Designing a minibinder against a bacterial SocA-like Panacea domain protein

Target sequence: MQIESYEQPYLNIENPANIDTVIELLVSKGEEIEKPISILKLHKLLYYIQAWHLALYDRPVLRERFQAWVHGPASRSVFDKFKKDKGMYDSLTLGDITRTNSLLSPEILFHVNEVLDVYMKYSGSELEDMTHQEDPWLKARADIPSYQSSENYIQESDMTIYYRARLV

Starting minibinder, 85 residues: MSKEEEIEEEFARFNEALNNFPLKNATIEEIEEKMESIFEAMKEFFEKNGLENSKIFESAEKHFRFRMAPKREEYLEYLEEEEEE

Folding the sequences together gives this model.
């Protein structure tokens, strides 16, 4: 049991990334490549940023938790940020988001960019399909039919185990 | 150029080498050997610069392993598709 390993001075990331700063980075990247991201894609990219940080560093990078929704992992708090003006398939521009004065640490920025280099090429629907086939979402669904709504939380330990097993 | 920028550029070169690695007509062992050779070159770069015990190298190693995983999965899917003919 290695709970105490998370408290090493360097690797003890007690200060998670500011979610609005991460969202700003993601939306800016979509605008830069002239392929604005949808709300659906935003949720999936944030999920993979968290999932791979858990796999690589044994701790979350975002305070937000993800639930096993019909359309794949999603954050209630992120959904609530946009629900007044946007549906899940609507695209985001920098005018739609909260701008911050916060910066990501170099280590976190590097992590986010590495995840984007792998996943940014996929559509929101492609990312949704990928998450539907992966154990963390499947386990959080338990016996709930795939078409039925659920707010069950995806266990971060399941994310760590699953994605770490896929490392070479 | 700052040391951080130099390191980021070298890491990008290793990732480019990994992304451009051809899958056709290679065995899984040849693919793994090529991936390991790329990682060894990265390790030698960090050792040459006195960074082999740094947090920067630890992070670089973690993300190199992260990049290798989808490349291996892509190849295994390719092999499965050929066997199902």
């Amino acid at each position: 049991m290695q709970i105490e390993s998370y408290e090493q001075p360097y690797l003890n990331i007690e200060n998670p990334a500011n979610i609005d700063t991460v969202i700003e980075l993601l939306v800016s990247k979509g605008e830069e490549i002239e392929k604005p991201i949808s709300i659906l894609k935003l949720h999936k990219l944030l999920y993979y940023i968290q999932a791979w940080h858990l796999a690589l560093y044994d701790r979350p990078v975002l305070r937000e938790r993800f639930q096993a929704w019909v359309h794949g992992p999603a954050s209630r708090s992120v959904f609530d940020k946009f629900k007044k003006d946007k549906g899940m398939y609507d695209s985001l521009t920098l005018g739609d988001i909260t701008r911050t004065n916060s910066l990501l640490s170099p280590e976190i920025l590097f992590h986010v960019n590495e995840v984007l280099d792998v996943y940014m090429k996929y559509s929101g629907s492609e990312l949704e399909d990928m998450t539907h086939q992966e154990d963390p979402w499947l386990k959080a669904r338990a016996d709930i039919p795939s078409y039925q709504s659920s707010e069950n939380y995806i266990q971060e330990s399941d994310m760590t185990i699953y994605y770490r097993a896929r490392l070479v | 150029m700052s040391k951080e920028e130099e390191i980021e550029e070298e890491f990008a070169r290793f990732n480019e080498a990994l992304n451009n690695f051809p899958l056709k007509n290679a065995t899984i062992e040849e693919i793994e050997e090529k991936m390991e050779s790329i990682f060894e070159a990265m390790k030698e770069f960090f050792e040459k610069n006195g960074l082999e015990n740094s947090k920067i190298f630890e992070s670089a190693e973690k993300h190199f392993r992260f990049r290798m995983a989808p490349k291996r999965e892509e190849y295994l899917e390719y092999l499965e598709e050929e066997e199902e003919e």

The target is a bacterial antitoxin SocA-like Panacea domain-containing protein. Its site is mostly helical, taking in Trp52, Leu56 and Tyr57, the stretch from Glu107 to Tyr122, Gln133, and the C-terminal Arg166 to Val168. All structures and binding effects here are model predictions, not experimental findings. Each design edits the baseline, meaning the best binder so far. The first baseline is the starting sequence, which cannot be placed reliably on the target.

Design 1. The edit under evaluation is Glu73Arg, and the resulting binder is predicted to hold the target about as tightly as the baseline. This reverses a charge on the binder's third helix, but neither version has a dependable pose to interpret. The edit is not kept.

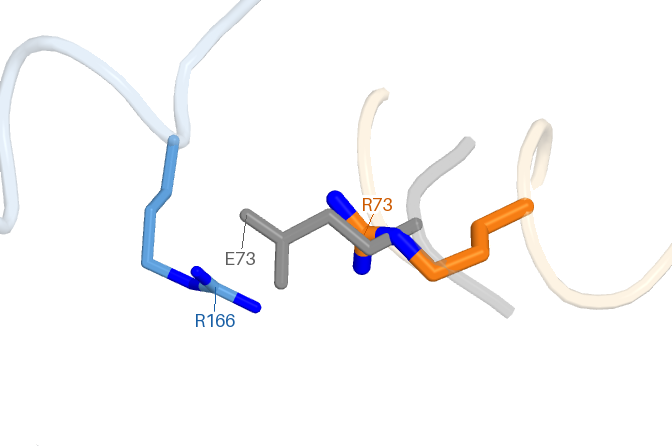
Glu73Arg beside target Arg166, with the old side chain gray, the new one orange and target residues blue. In every panel, a dashed line is a polar contact in that particular model; only those that persist from model to model count as bonds in the text.

Design 2. The variant Lys62Ser + Arg67Val gives a predicted loss of affinity. The third helix gives up two long, positive side chains for short, neutral ones. With the placement still uncertain, contacts cannot explain the loss, and the baseline stays.

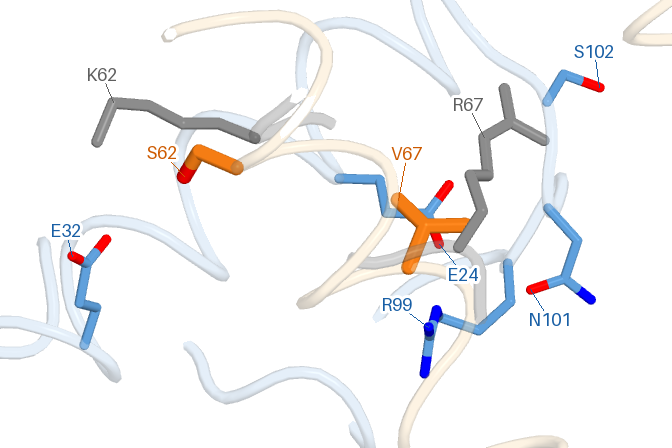
Lys62Ser + Arg67Val with target Glu24, Glu32, Arg99, Asn101 and Ser102, the old binder superposed on the new pose.

Design 3. Met42Leu + Ser59Met is a probable improvement in modelled binding. A defined pose now emerges, in which Met59 on the third helix lies against target Tyr57, Glu107 and Phe110. Leu42, on the second helix, makes no lasting contact with the target. Methionine plausibly offers the aromatic rings a greasy surface that serine cannot, though the edits are not tested apart. Both enter the baseline.

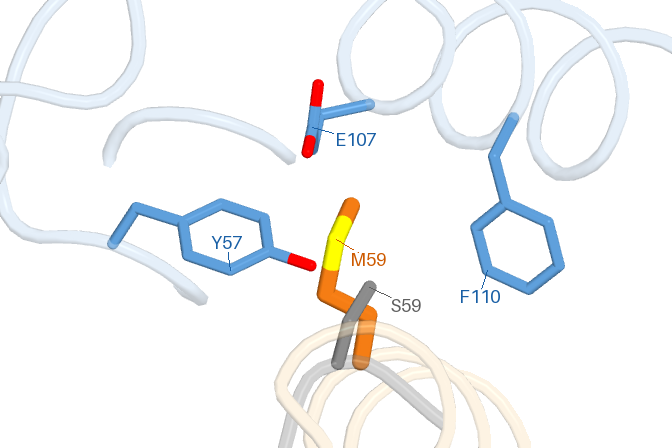
Ser59Met with target Tyr57, Glu107 and Phe110.

Design 4. In complex with the target, the Phe66Tyr + Glu74Tyr variant is predicted to reduce affinity sharply. In the baseline, Phe66 nestles among target Trp52, Glu114, Val115, Val118 and Tyr119, while Glu74 forms a salt bridge with target Lys121. The variant has no reliable pose. A hydroxyl in that largely hydrophobic hollow could be costly, as could the lost charge pair. Neither edit is kept.

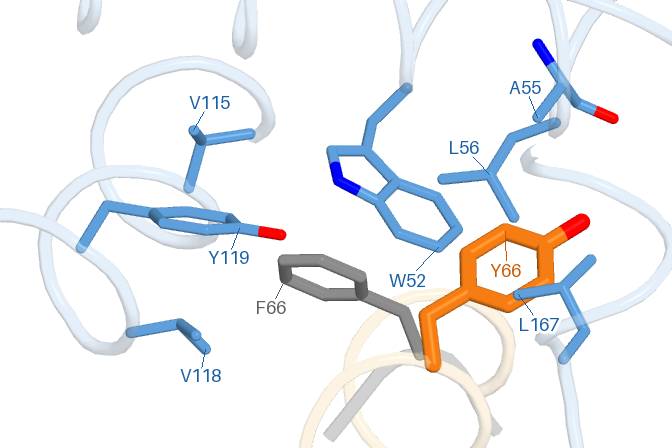
Phe66Tyr superposed on the earlier design's pose, with target Trp52, Leu56, Val115, Val118 and Tyr119.

Design 5. The change is Ala60Tyr, and the predicted verdict is more stable binding. Alanine only grazes target Phe110, whereas tyrosine rests against it, so the added aromatic packing probably helps. Binder Phe11 also gains contact with target Glu114, and binder Lys62 with target Leu56, including a hydrogen bond to its backbone. Binder Ile56 and Met68 let go of target Phe110 and Val168, respectively. Tyr60 joins the baseline.

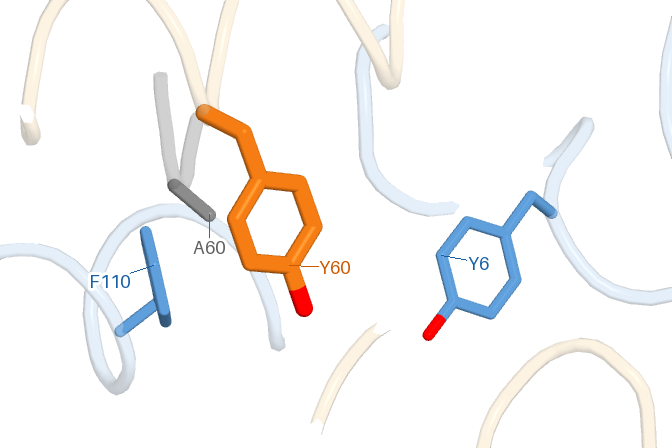
Ala60Tyr with target Tyr6 and Phe110.

Design 6. Here it is Phe66Met + Pro70Val that is evaluated, and the binder is predicted to be much tighter than the baseline. Met66 keeps phenylalanine's contacts with target Trp52, Leu56, Glu114 and Val115 but gives up Val118 and Tyr119. Val70 covers exactly those, where proline only brushed Val118. Binder Arg67 also settles against target Val118, while binder Arg72 hydrogen-bonds to the backbone of target Arg166 and Glu73 leans on that residue. The pair may share the hydrophobic surface better, and removing a proline may relax the third helix. Both edits are carried forward.

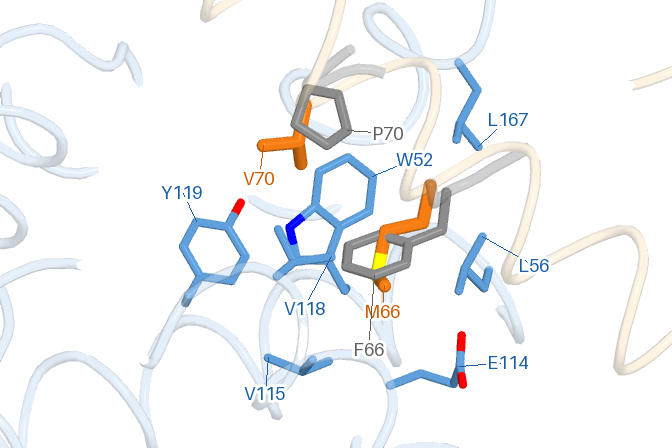
Phe66Met + Pro70Val with target Trp52, Leu56, Glu114, Val115, Val118 and Tyr119.

Design 7. The variant Ser37Glu + Asn49Gln comes out near parity in predicted affinity. Both positions are on the second helix and make no sustained target contact, before or after. Binder Glu74 picks up some packing against target Tyr122, to no evident benefit. The baseline is unchanged.

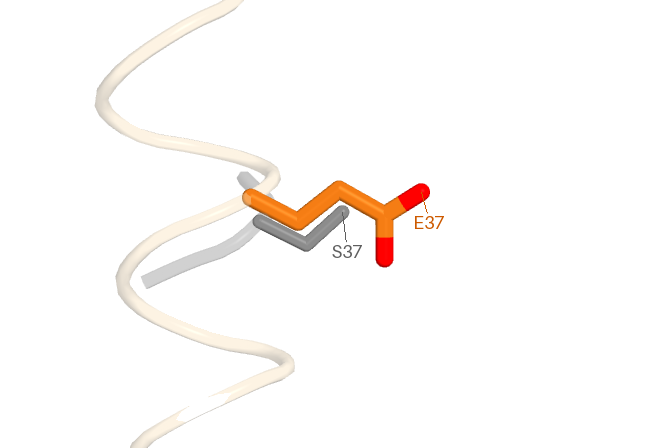
Ser37Glu, with no target residue near enough to draw.

Design 8. Arg67Lys is a probable impairment of modelled binding. Lysine preserves arginine's salt bridges to target Glu114 and Asp117 and still lies against Val118, so the local contacts do not explain much. Farther along, binder Arg72 loses its hydrogen bond to target Arg166. Perhaps arginine's broader charged group seats the helix better. Arg67 stays.

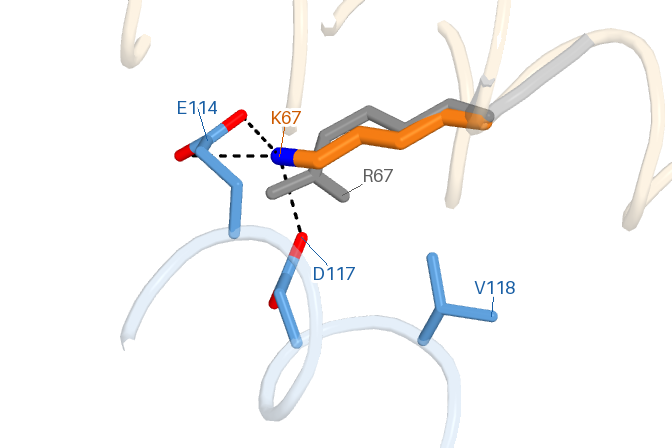
Arg67Lys with target Glu114, Asp117 and Val118.

Design 9. For the complex, Arg65Phe + Glu74Ala is predicted to be an affinity-reducing change. Position 65, on the third helix, only skims target Leu167 with either side chain. Ala74 forfeits glutamate's salt bridge to target Lys121 and hydrogen bond to Tyr122. That is the likelier cost, although Phe65 may contribute. A new hydrogen bond from binder Asn19 to target Asp117 does not make up for it, and both edits are dropped.

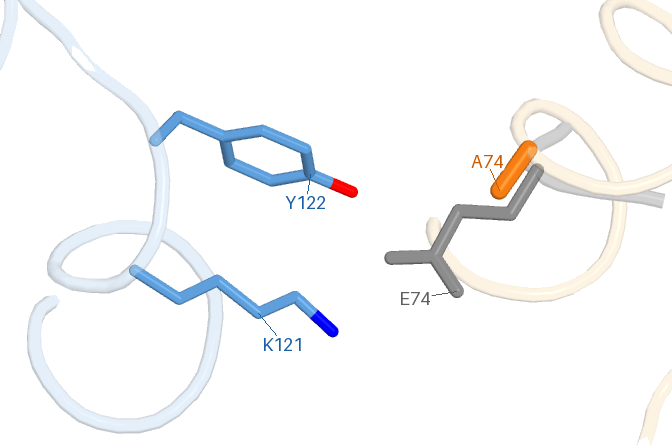
Glu74Ala with target Lys121 and Tyr122.

Design 10. The change is Arg65Thr + Glu73Lys, and it is computed to destabilize binding. Thr65 makes only glancing contact with target Leu56 and Leu167. Lys73 abandons glutamate's salt bridge to target Arg166 and lies loosely by Gln133 and Glu134. Binder Lys62, Arg67 and Arg72 each lose contact elsewhere, and binder Lys71 approaches the like-charged target Lys121. Despite some fresh packing by binder Ile56 and Glu74, the helix seems less well seated. The baseline stands.

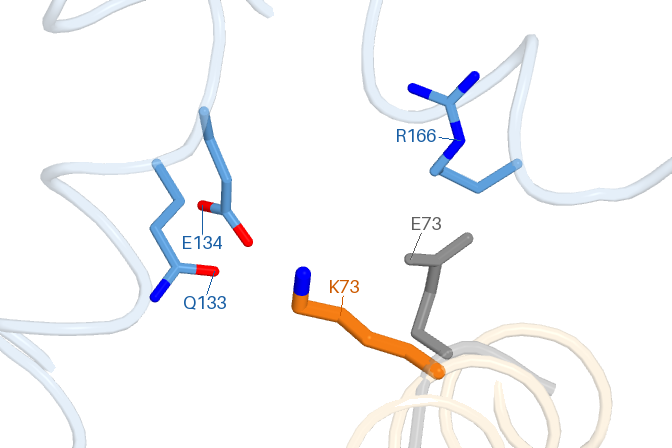
Glu73Lys with target Gln133, Glu134 and Arg166.

Design 11. Under evaluation is Asn25Gly + Lys34Ala, and the binder is expected to be about as tight as the baseline. These positions, in a loop and on the second helix, do not engage the target in either form. Binder Phe11 slips off target Phe110 with little apparent cost. Neither edit is adopted.

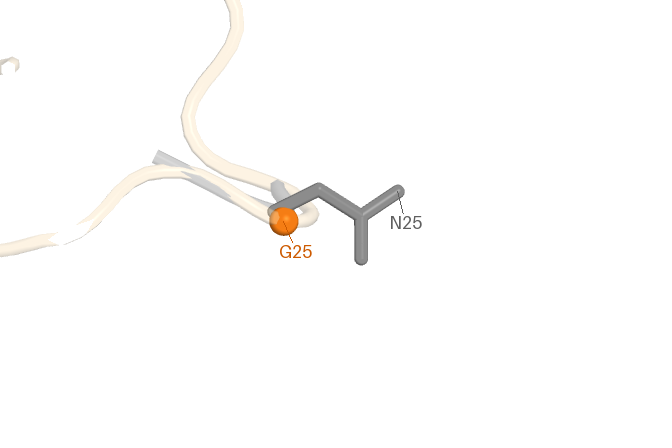
Asn25Gly, with no target residue within drawing range.

Design 12. The variant Arg65Leu gives rough parity in predicted affinity. Leucine, like arginine, just reaches target Leu167, which suggests that the positive charge here is dispensable. The baseline keeps Arg65.

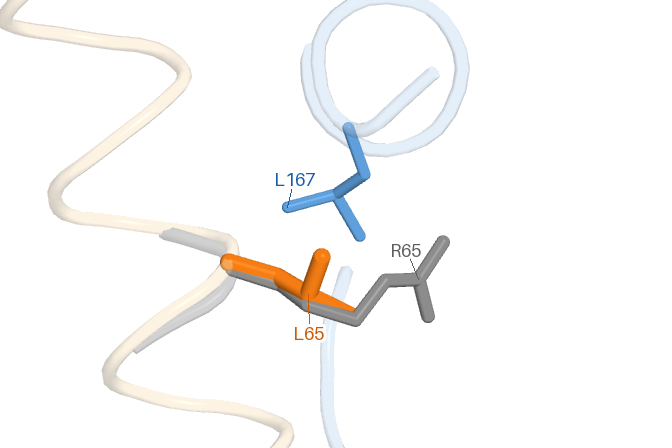
Arg65Leu with target Leu167.

Design 13. Arg65Leu + Glu84Lys is probably a wash for modelled binding. Leu65 again only skirts target Leu167, and position 84, at the far end of the third helix, stays clear of the target with either charge. Nothing is carried forward.

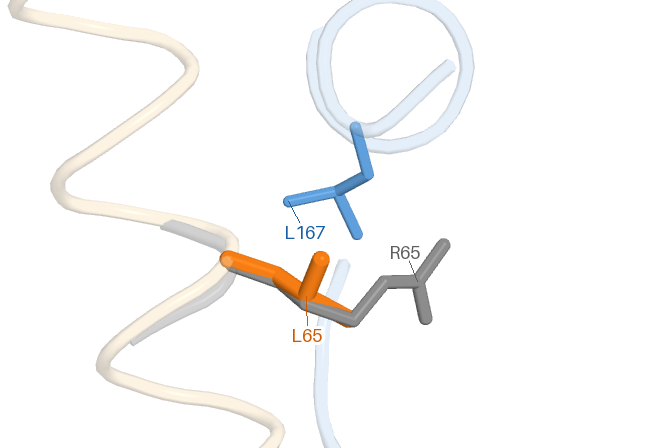
Arg65Leu next to target Leu167.

Design 14. In the complex, Glu73Lys is predicted to be roughly affinity-neutral. The salt bridge and packing with target Arg166 give way to faint contacts with Met130, Gln133 and Glu134. That bridge evidently adds little, which points to Thr65, alone or in combination, as the trouble in design 10. Glu73 remains.

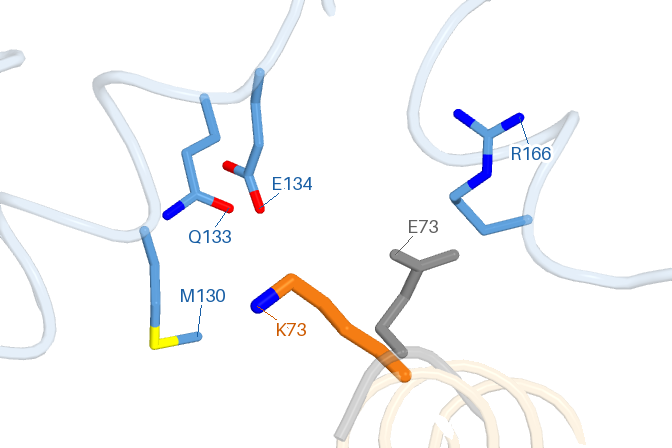
Glu73Lys with target Met130, Gln133, Glu134 and Arg166.

Design 15. The change is Tyr60Ala + Met66Phe, and the predicted verdict is less stable binding. Both restore starting residues. Ala60 scarcely reaches target Phe110, while Phe66 reclaims target Val118 and Tyr119 but leaves Leu56. Binder Val70 loses target Tyr119, Phe11 and Arg72 also shed contacts, and binder Asn15 and Asn19 meet target Asp117. Design 5 suggests that losing Tyr60 is costly, so this does not establish that methionine beats phenylalanine. The baseline holds.

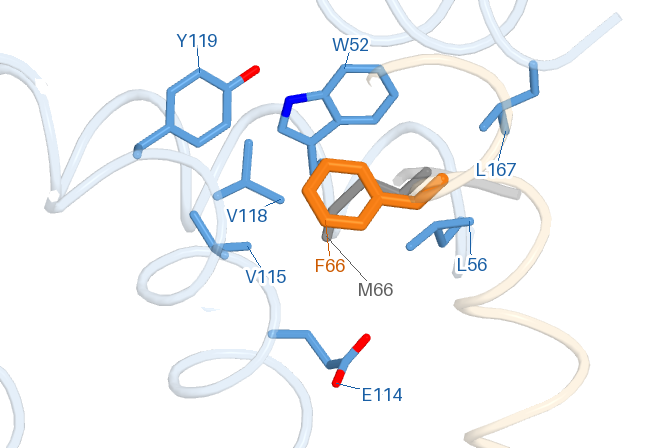
Met66Phe with target Trp52, Leu56, Glu114, Val115, Val118 and Tyr119.

Design 16. It is Arg65Ser that is evaluated, and the binder is predicted to be far looser than the baseline. The marginal contact with target Leu167 persists and cannot explain this. Elsewhere, binder Phe11 leaves target Phe110 and Glu114, binder Lys62 loses its packing against target Leu56, and binder Lys71 nears target Lys121. Arginine and leucine favor helices more than serine, threonine or phenylalanine, so position 65 may mainly support the binder's own structure. The edit is discarded.

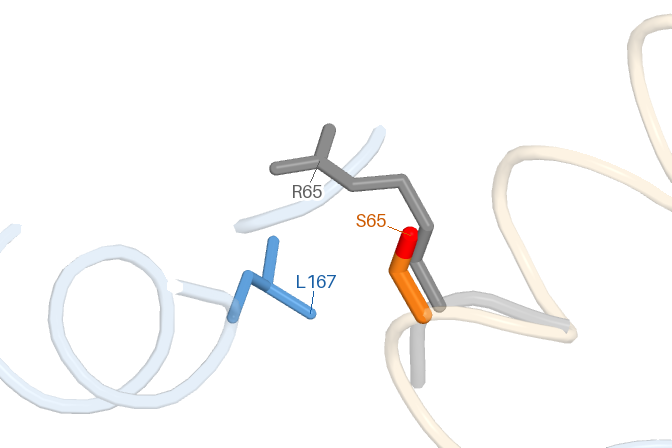
Arg65Ser with target Leu167.

Design 17. The variant Phe11Tyr + Arg67Lys lands near parity in predicted affinity. Tyr11, on the first helix, keeps phenylalanine's packing against target Phe110 and Glu114 and adds a hydrogen bond to Glu114. Lys67 retains the salt bridges, and binder Arg72 again loses its bond to target Arg166. Since Arg67Lys alone was unfavorable, Tyr11 appears to compensate. The baseline does not change.

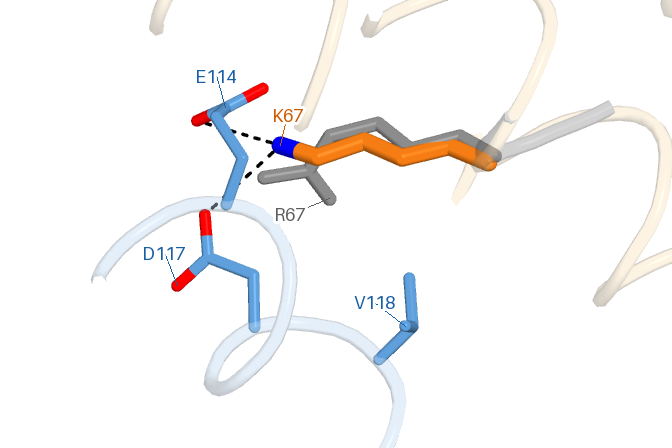
Arg67Lys among target Glu114, Asp117 and Val118.

The best binder overall is design 6, carrying Met42Leu + Ser59Met + Ala60Tyr + Phe66Met + Pro70Val. It has a confidently modelled interface and is predicted to bind far better than the start.

Final sequence: MSKEEEIEEEFARFNEALNNFPLKNATIEEIEEKMESIFEALKEFFEKNGLENSKIFEMYEKHFRMRMAVKREEYLEYLEEEEEE

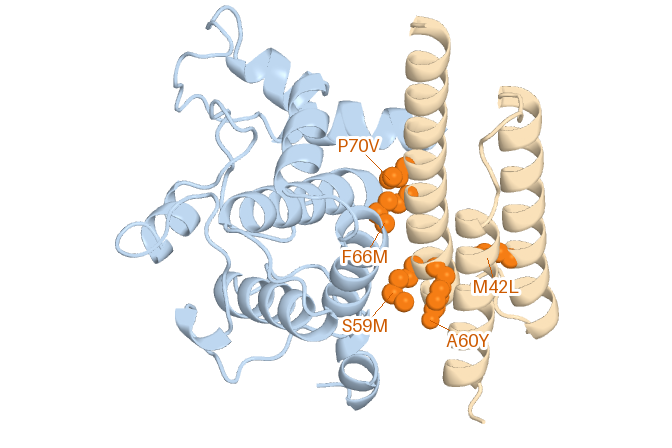
The whole final complex, with the target pale blue, the binder pale orange and side chains that differ from the start as orange spheres.

On this target, the predictions favor a binder whose third helix lays nonpolar side chains along the site. Met59 and an aromatic residue at 60 cover target Phe110, helped by Phe11 from the first helix. Met66 and Val70 share the patch formed by target Trp52, Leu56, Val115, Val118 and Tyr119. Binder His63, never edited, sits between these groups and hydrogen-bonds to target His111.

Along the edges, the predictions favor arginine at 67, facing target Glu114 and Asp117, and probably glutamate at 74, facing target Lys121 and Tyr122. Binder Lys62 and Arg72 supply hydrogen bonds to the target's backbone. Position 65 appears to need a good helix former such as arginine or leucine, while the charge at 73 and the outlying positions tested matter little. Avoid serine and probably threonine at 65, alanine at 60 and lysine on its own at 67. Tyrosine at 66 and proline at 70 are also suspect, though each was judged only alongside another edit.